The starting design is an antibody Fv modelled against the helices of a DNA-directed RNA polymerase specialized sigma24 family protein from Paenibacillus. All structures and binding changes described here are computational predictions, not experimental observations.

Target sequence: MNGVADRTIELLRPVEVLCYQVAYYLLGNAADAAAASEEALLAMYRKPCLKSLTEEELHRLAKDTAIRCSLSRAKAIKIEQDQSSLQRL

Starting design: VH: EVQLVQSGAEVKKPGESLKISCKGSGYNVEKEFIGWVRQMPGKGLEWMGMILPQLSLSYYSEKFKVQVTISADKSISTAYLQWSSLKASDTAMYYCARFNVKKWTGLKYWGQGTLVTVSS VL: DIVMTQTPLSLSVTPGQPASISCRSSQSLVDSKGKNYLHWYLQKPGQSPQLLIYEASKRASGVPDRFSGSGSGTDFTLKISRVEAEDVGVYYCMQDYDLPYTFGQGTKVEIK

Predicted starting complex, target first:
Amino acid sequence: MNGVADRTIELLRPVEVLCYQVAYYLLGNAADAAAASEEALLAMYRKPCLKSLTEEELHRLAKDTAIRCSLSRAKAIKIEQDQSSLQRL
Amino acid sequence: EVQLVQSGAEVKKPGESLKISCKGSGYNVEKEFIGWVRQMPGKGLEWMGMILPQLSLSYYSEKFKVQVTISADKSISTAYLQWSSLKASDTAMYYCARFNVKKWTGLKYWGQGTLVTVSS
Amino acid sequence: DIVMTQTPLSLSVTPGQPASISCRSSQSLVDSKGKNYLHWYLQKPGQSPQLLIYEASKRASGVPDRFSGSGSGTDFTLKISRVEAEDVGVYYCMQDYDLPYTFGQGTKVEIK
Repeated sequence: MNGVADRTIELLRPVEVLCYQVAYYLLGNAADAAAASEEALLAMYRKPCLKSLTEEELHRLAKDTAIRCSLSRAKAIKIEQDQSSLQRL
Repeated sequence: EVQLVQSGAEVKKPGESLKISCKGSGYNVEKEFIGWVRQMPGKGLEWMGMILPQLSLSYYSEKFKVQVTISADKSISTAYLQWSSLKASDTAMYYCARFNVKKWTGLKYWGQGTLVTVSS
Repeated sequence: DIVMTQTPLSLSVTPGQPASISCRSSQSLVDSKGKNYLHWYLQKPGQSPQLLIYEASKRASGVPDRFSGSGSGTDFTLKISRVEAEDVGVYYCMQDYDLPYTFGQGTKVEIK
């Protein structure tokens, strides 16, 4: 179990910075980018057959997952901002 | 006013390459995602993928990720859809549409479409 | 992928009569604040699709009030209270809840 978990974490290391960079470009601040990139890495960690991906496929999956998680978080931010605007009235 | 203007209709043979364009106008167009939608003759709408031109950041539907390339030139607010080798099955109408990631109100702005015909 | 299923796929309506189109999603499209990420488009013959209803029930600018949307979660309905000749075309539901975004198959509305 520990050896399998360690290998999966090692496979994700090369794409950690990529996930953060995508999230930062989409979200515009470090805190939100860190949260979204962590969500993306966790989502990838849970995917079956991660170990069978080529380097190019892994890079593409990381970018796609980071985009999905960043847009999901942007949605949550928008909902919070709408509530704040209504409260100010 | 936001507009999306696409390149003109194309008639091609199988095996040829093609790059069609979608130029956005209006304030901050390059800062929003531009999506591509395919409509095969007599068929419904299929979402192909999208790009954020400012960052050249693209996302593909699984069906299309090996069939086409989505790219952009942010300096002219233009997104592209490209085939390296066309097939007859690529015959379709191709629309671009704009996503507003701040509102999630669907695809409000659509280009006029580019008809691509691929035949021997 | 979220599958969007429309019924009926074709609808022939006498002018002035109501029409109703159903859209079902394979997953819930509503967030914790009650917003539905479900939109309706009309593609008139020879034209690009145009946004008709957004967030399940909100009419886009310039859309006549004879069009209404309802439903939440997985079941959505578009209604036309009195069909006019200009309403002919194909109606699509679409979700932007999660990537990849997906359309229903379309419902062709004709005047008989």

Numbering is sequential along each chain. Binder residues are marked heavy-chain or light-chain, and all others belong to the target. Heavy-chain F33, L55 and L57 cover a largely hydrophobic patch formed by target V22, Y25, L26 and I67. Heavy-chain V101 meets L71, and heavy-chain W104 lies against A74, K75 and K78. The light-chain loops follow the helical stretch from R68 to Q83.

In round 1, light-chain K35->Y and Y97->I are expected to raise affinity for the target. The lysine in CDR-L1 has no steady partner, whereas the tyrosine rests on I79, plausibly shielding its hydrophobic side chain. The isoleucine in CDR-L3 preserves a backbone hydrogen bond to K75. Both mutations enter the parent sequence.

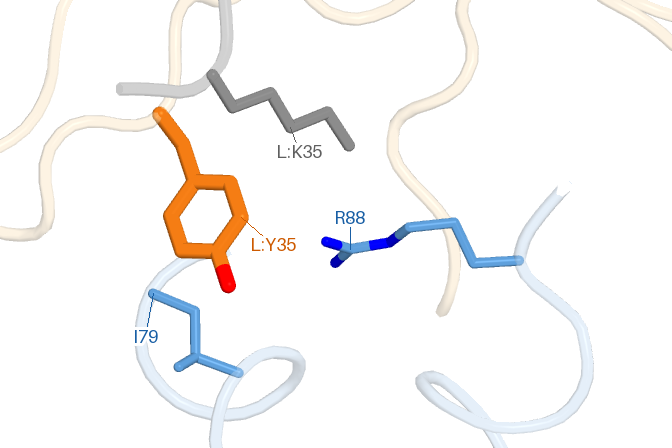
Light-chain K35->Y near target I79 and R88, with the old side chain gray, the new one orange and target residues blue. In every panel, a dashed line is a polar contact in that particular model; the description keeps to bonds found in a majority of the models.

In round 2, swapping in heavy-chain E30->M with light-chain Y54->V and D98->T leaves a weaker predicted binder. The threonine gives up the aspartate's salt bridge to R68, a possible cost. The methionine loses a marginal contact with Y25, and the light-chain framework position 54 has no steady contact either way. The parent sequence stands.

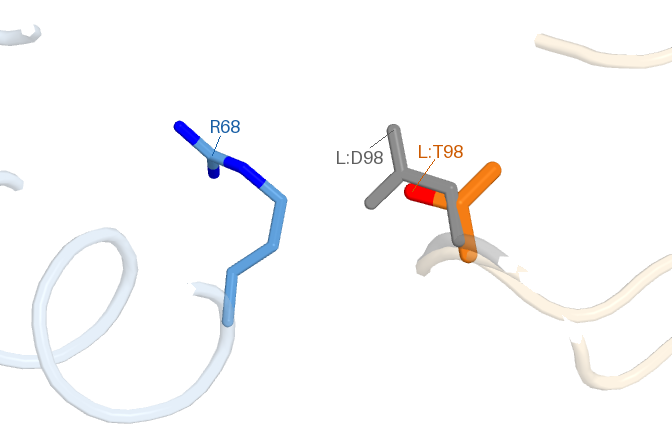
Light-chain D98->T beside target R68.

If we introduce heavy-chain L57->Y and light-chain K58->Y in round 3, the model predicts looser binding. The new CDR-H2 tyrosine hydrogen-bonds to D64 but abandons the leucine's contact with V22, while the light-chain tyrosine only grazes Q83. The pose shifts and heavy-chain Y59 leaves D64 and I67, suggesting that a larger, polar ring fits poorly here. Neither mutation is kept.

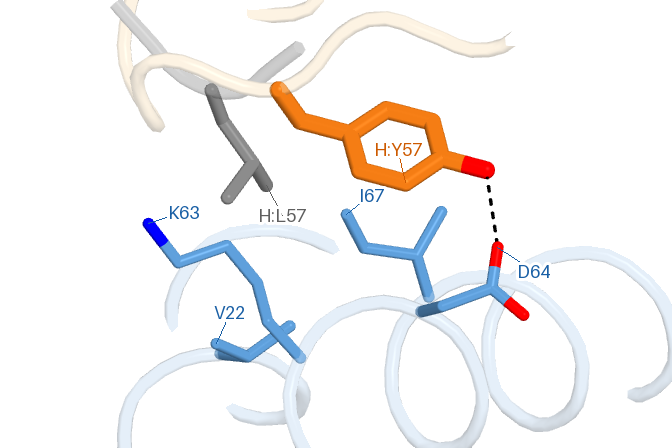
Heavy-chain L57->Y among target V22, K63, D64 and I67.

The round 4 mutations, heavy-chain K103->T and light-chain D31->F, boost predicted affinity. Where the aspartate scarcely reaches I79, the phenylalanine covers K75, A76 and I79, a surface that probably suits a ring better than a charge. Nearby, light-chain Y35 gains a hydrogen bond to D82. Heavy-chain position 103 only brushes K78 before and after. Both mutations carry forward.

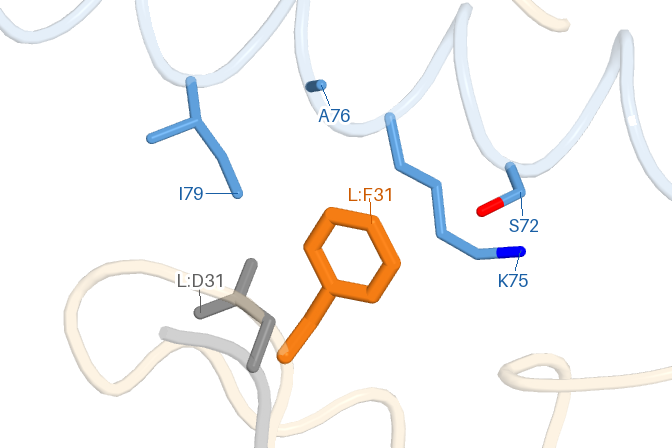
Light-chain D31->F with target S72, K75, A76 and I79.

For light-chain F31->H and Y37->F in round 5, the computed outcome is an essentially unchanged complex stability. Histidine keeps the ring contacts and adds a hydrogen bond to the S72 backbone, while light-chain F37 reaches I79 as well as K75. Both sites seem to tolerate a similar ring, and the parent sequence is retained.

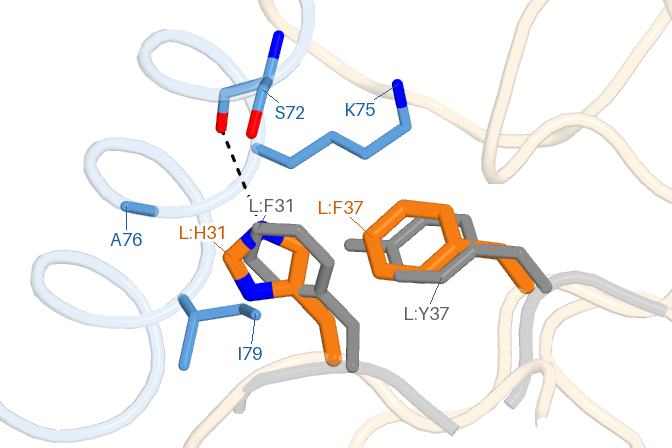
Light-chain F31->H and Y37->F with target S72, K75, A76 and I79.

Round 6 combines light-chain F31->D, Y35->R and Y37->F, and predicted binding deteriorates. The aspartate releases K75, A76 and I79. The arginine forfeits the tyrosine's contacts with I79 and D82 and brings a positive charge near K78, where repulsion is likely. Light-chain F37 stays against K75, making it the least likely cause. The set is dropped.

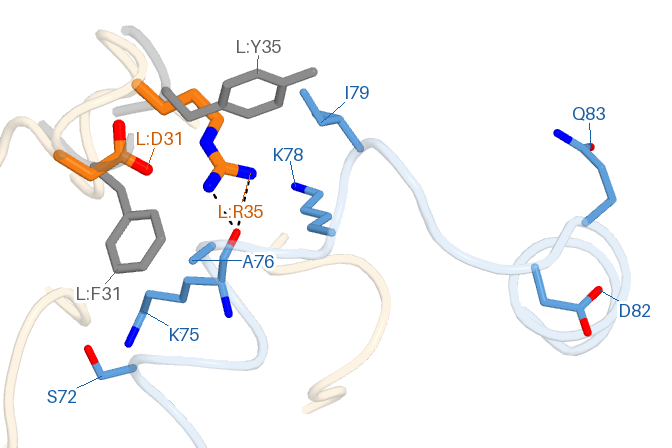
Light-chain Y35->R and F31->D with target K75, A76, K78, I79 and D82.

In round 7, heavy-chain K31->Y and W104->D with light-chain K33->M are expected to leave affinity about intact. The aspartate surrenders the tryptophan's packing along L71, K75 and K78, but the tyrosine settles on L26 and the methionine extends from I79 to Q83. Gains may offset losses, and the parent sequence stays.

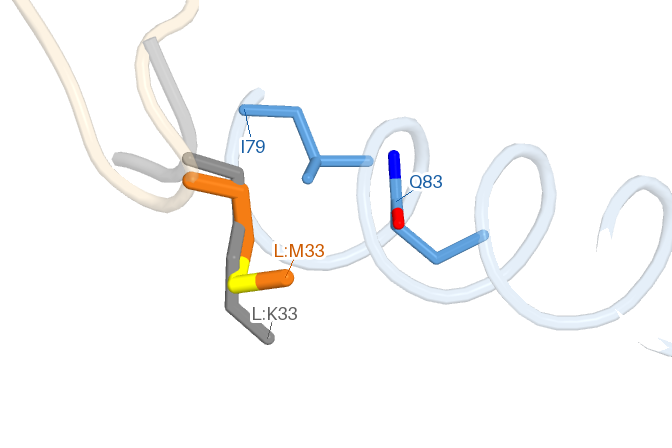
Light-chain K33->M beside target I79 and Q83.

Swapping in heavy-chain K31->F and light-chain Y35->M in round 8 gives a weaker binder in the model. The phenylalanine merely skims Y25 and L26. The methionine touches K78 but loses the tyrosine's hold on I79 and cannot replace its hydrogen bond to D82, which may explain the decline. Both are discarded.

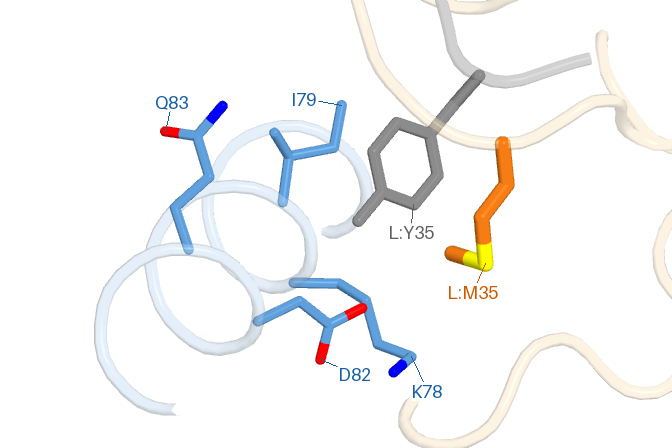
Light-chain Y35->M with target K78, I79, D82 and Q83.

If we introduce heavy-chain W104->Y and T105->I with light-chain Y37->F in round 9, the prediction is tighter binding. The CDR-H3 tyrosine retains L71, K75 and K78, adds A74 and hydrogen-bonds to K75, while the isoleucine just reaches K78. The phenylalanine spreads from K75 to K78 and I79, and heavy-chain T103 gains a backbone hydrogen bond to K78. The long aliphatic stems of these lysines probably make good seats for rings. All three mutations join the parent sequence.

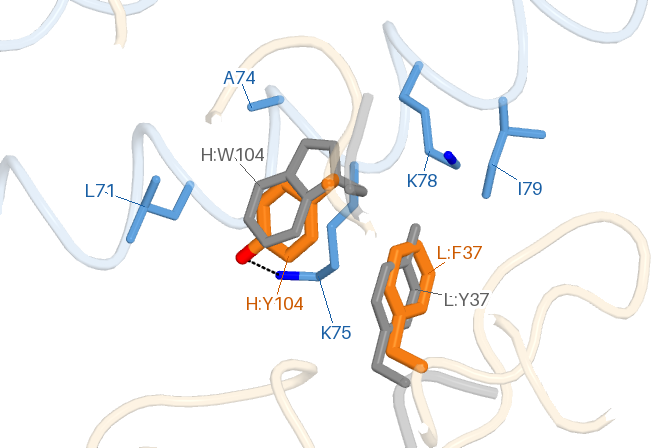
Heavy-chain W104->Y and light-chain Y37->F with target L71, A74, K75, K78 and I79.

The round 10 mutations, heavy-chain E30->S and light-chain D98->Y, spare predicted affinity. Neither new residue holds a target contact, so a faint touch on Y25 and the R68 salt bridge disappear. The bridge thus looks dispensable here, and its loss alone may not explain round 2. The parent sequence is unchanged.

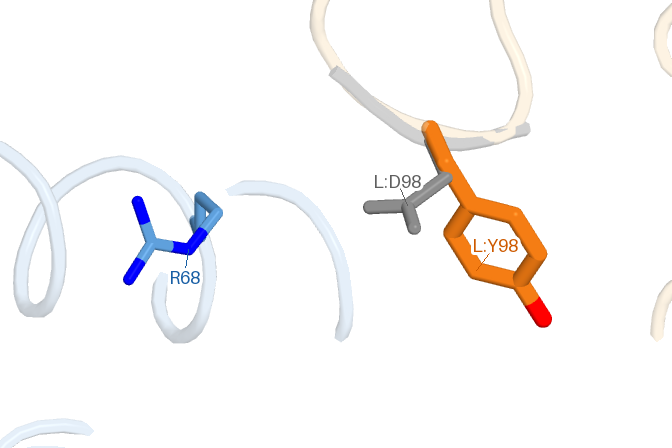
Light-chain D98->Y beside target R68.

For heavy-chain M50->R and T103->D with light-chain F31->W in round 11, the computed outcome is a strongly destabilized complex. The model cannot place this variant reliably, so contacts cannot explain the result. In the parent sequence, the methionine borders I67 and L71, the threonine bonds to K78 through the backbone, and the phenylalanine covers K75, A76 and I79. A charge beside hydrophobic residues or an oversized ring could be responsible. None is kept.

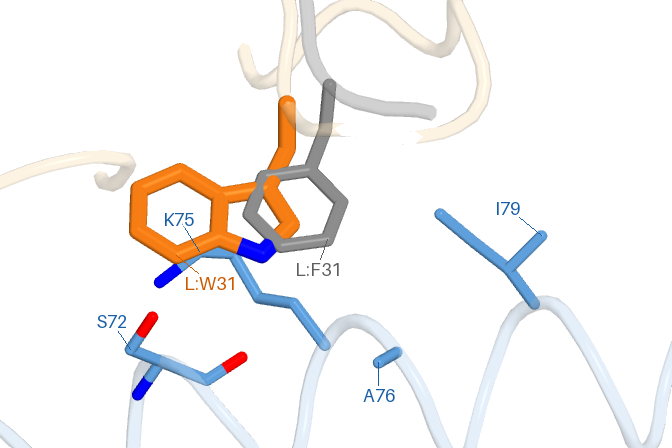
Light-chain F31->W, laid onto the parent pose, with target S72, K75, A76 and I79.

Round 12 pairs heavy-chain F33->L with light-chain Y101->R, and predicted binding holds steady. Leucine meets L26 as phenylalanine does, suggesting that a smaller hydrophobic group suffices, although neighbouring CDR-H2 contacts rearrange. The arginine loses only a glancing contact with L71. The parent sequence remains.

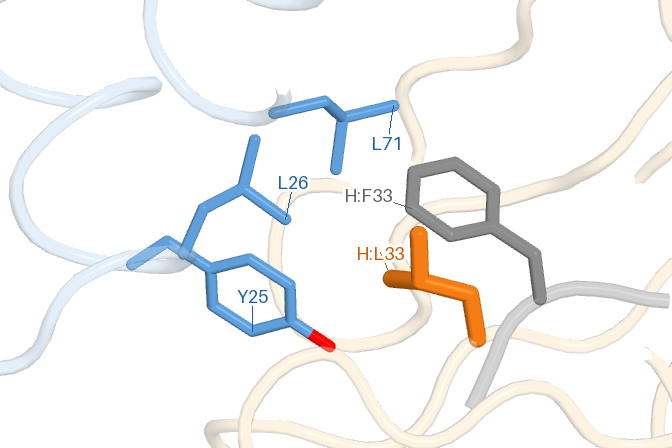
Heavy-chain F33->L with target Y25, L26 and L71.

In round 13, heavy-chain K31->I and L57->F are expected to leave affinity much as it is. The isoleucine loses the lysine's hydrogen bond to the L26 backbone. The phenylalanine keeps V22 and K63 and trades I67 for L18, hinting that ring size alone is not the difficulty in round 3. Neither is adopted.

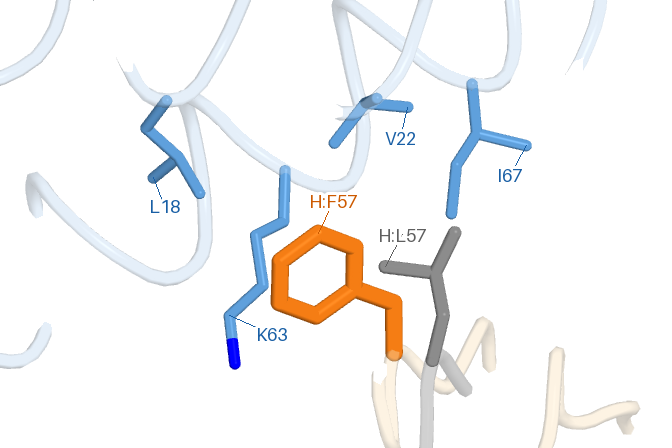
Heavy-chain L57->F among target L18, V22, K63 and I67.

Swapping in light-chain Y35->M, D96->E and L99->W in round 14 leaves a far weaker predicted binder. The methionine keeps I79 but loses the hydrogen bonds to D82 and Q83. The tryptophan stays on R68 but gives up the leucine's backbone bond there and its contact with L71. Although the glutamate gains a backbone bond to K75, CDR-H3 loses its hydrogen bonds to K75 and K78, so the damage appears to span both chains. The set is rejected.

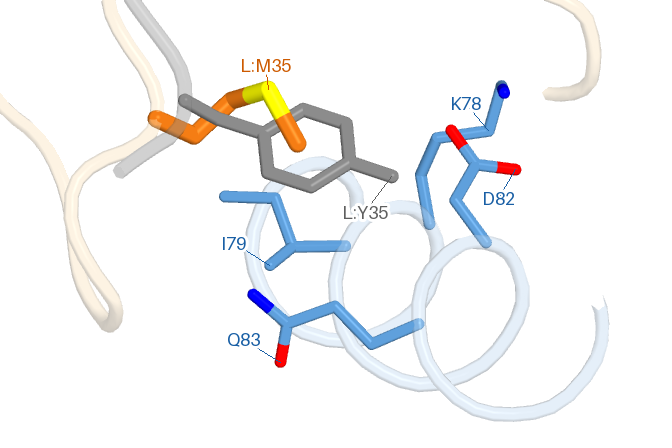
Light-chain Y35->M near target K78, I79, D82 and Q83.

If we introduce heavy-chain S58->F and Y59->M in round 15, modelled binding stays level. Unlike the serine, the phenylalanine engages R60, through packing and a backbone hydrogen bond. The methionine keeps the tyrosine's contacts with D64, I67 and R68, but R68 loses its hydrogen bond there and its salt bridge to light-chain D98. These changes may cancel, and the parent sequence stands.

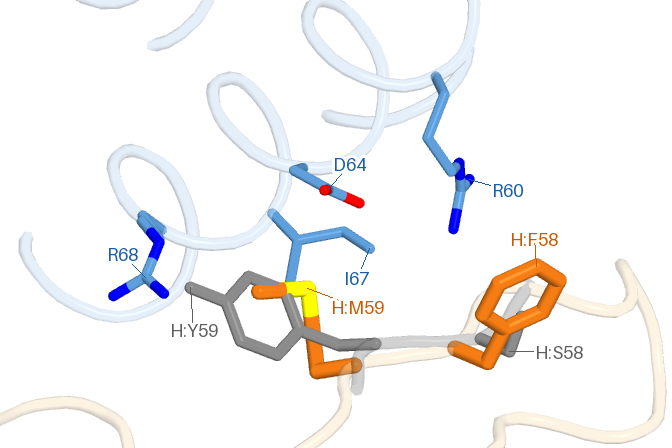
Heavy-chain Y59->M and S58->F with target R60, D64, I67 and R68.

The round 16 mutations, heavy-chain Q54->V with light-chain S32->I and K33->M, have little effect on predicted affinity. The isoleucine covers A76 and I79, where serine makes scant contact, and the methionine adds Q83. Perhaps offsetting this, the valine releases Y25 and heavy-chain Y104 loses its hydrogen bond to K75. None carries forward.

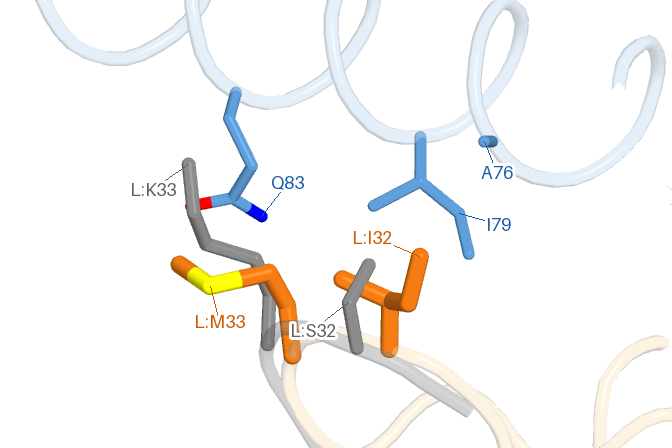
Light-chain K33->M and S32->I with target A76, I79 and Q83.

The best design comes from round 9 and is predicted to bind far better than the start. It carries heavy-chain K103->T, W104->Y and T105->I, and light-chain D31->F, K35->Y, Y37->F and Y97->I.

Final design: VH: EVQLVQSGAEVKKPGESLKISCKGSGYNVEKEFIGWVRQMPGKGLEWMGMILPQLSLSYYSEKFKVQVTISADKSISTAYLQWSSLKASDTAMYYCARFNVKTYIGLKYWGQGTLVTVSS VL: DIVMTQTPLSLSVTPGQPASISCRSSQSLVFSKGYNFLHWYLQKPGQSPQLLIYEASKRASGVPDRFSGSGSGTDFTLKISRVEAEDVGVYYCMQDIDLPYTFGQGTKVEIK

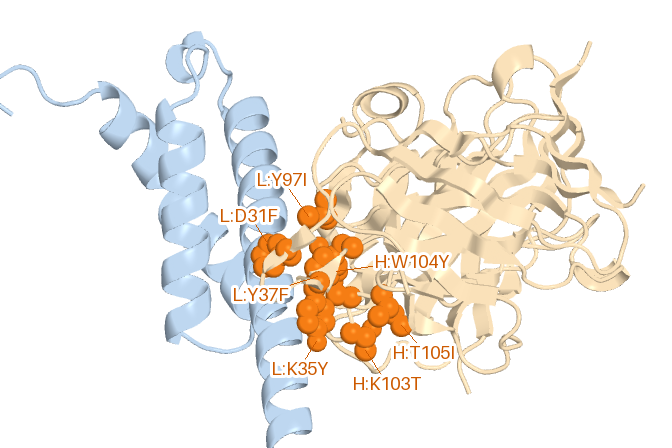
The final complex, with the target pale blue, the binder pale orange and side chains that differ from the start as orange spheres.

The predictions favor aromatic side chains along the target helix from L71 to Q83, although mutations always come in groups, so individual credit is inferred. Tyrosine is favored at light-chain 35, where it covers I79 and bonds to D82 and Q83, and every set that replaces it fares worse. Phenylalanine or histidine suits light-chain 31, and the best design pairs light-chain F37 with heavy-chain Y104 around target K75 and K78.

Elsewhere, the predictions favor leucine or phenylalanine at heavy-chain 33 and 57 for the patch around target V22 and L26, and retaining light-chain L99 against R68 and L71. They disfavor sets that put a charge at light-chain 31 or 35 or heavy-chain 50, tryptophan at light-chain 31 or 99, or tyrosine at heavy-chain 57. New contacts at the rim bring no predicted gain when existing ones are lost in exchange.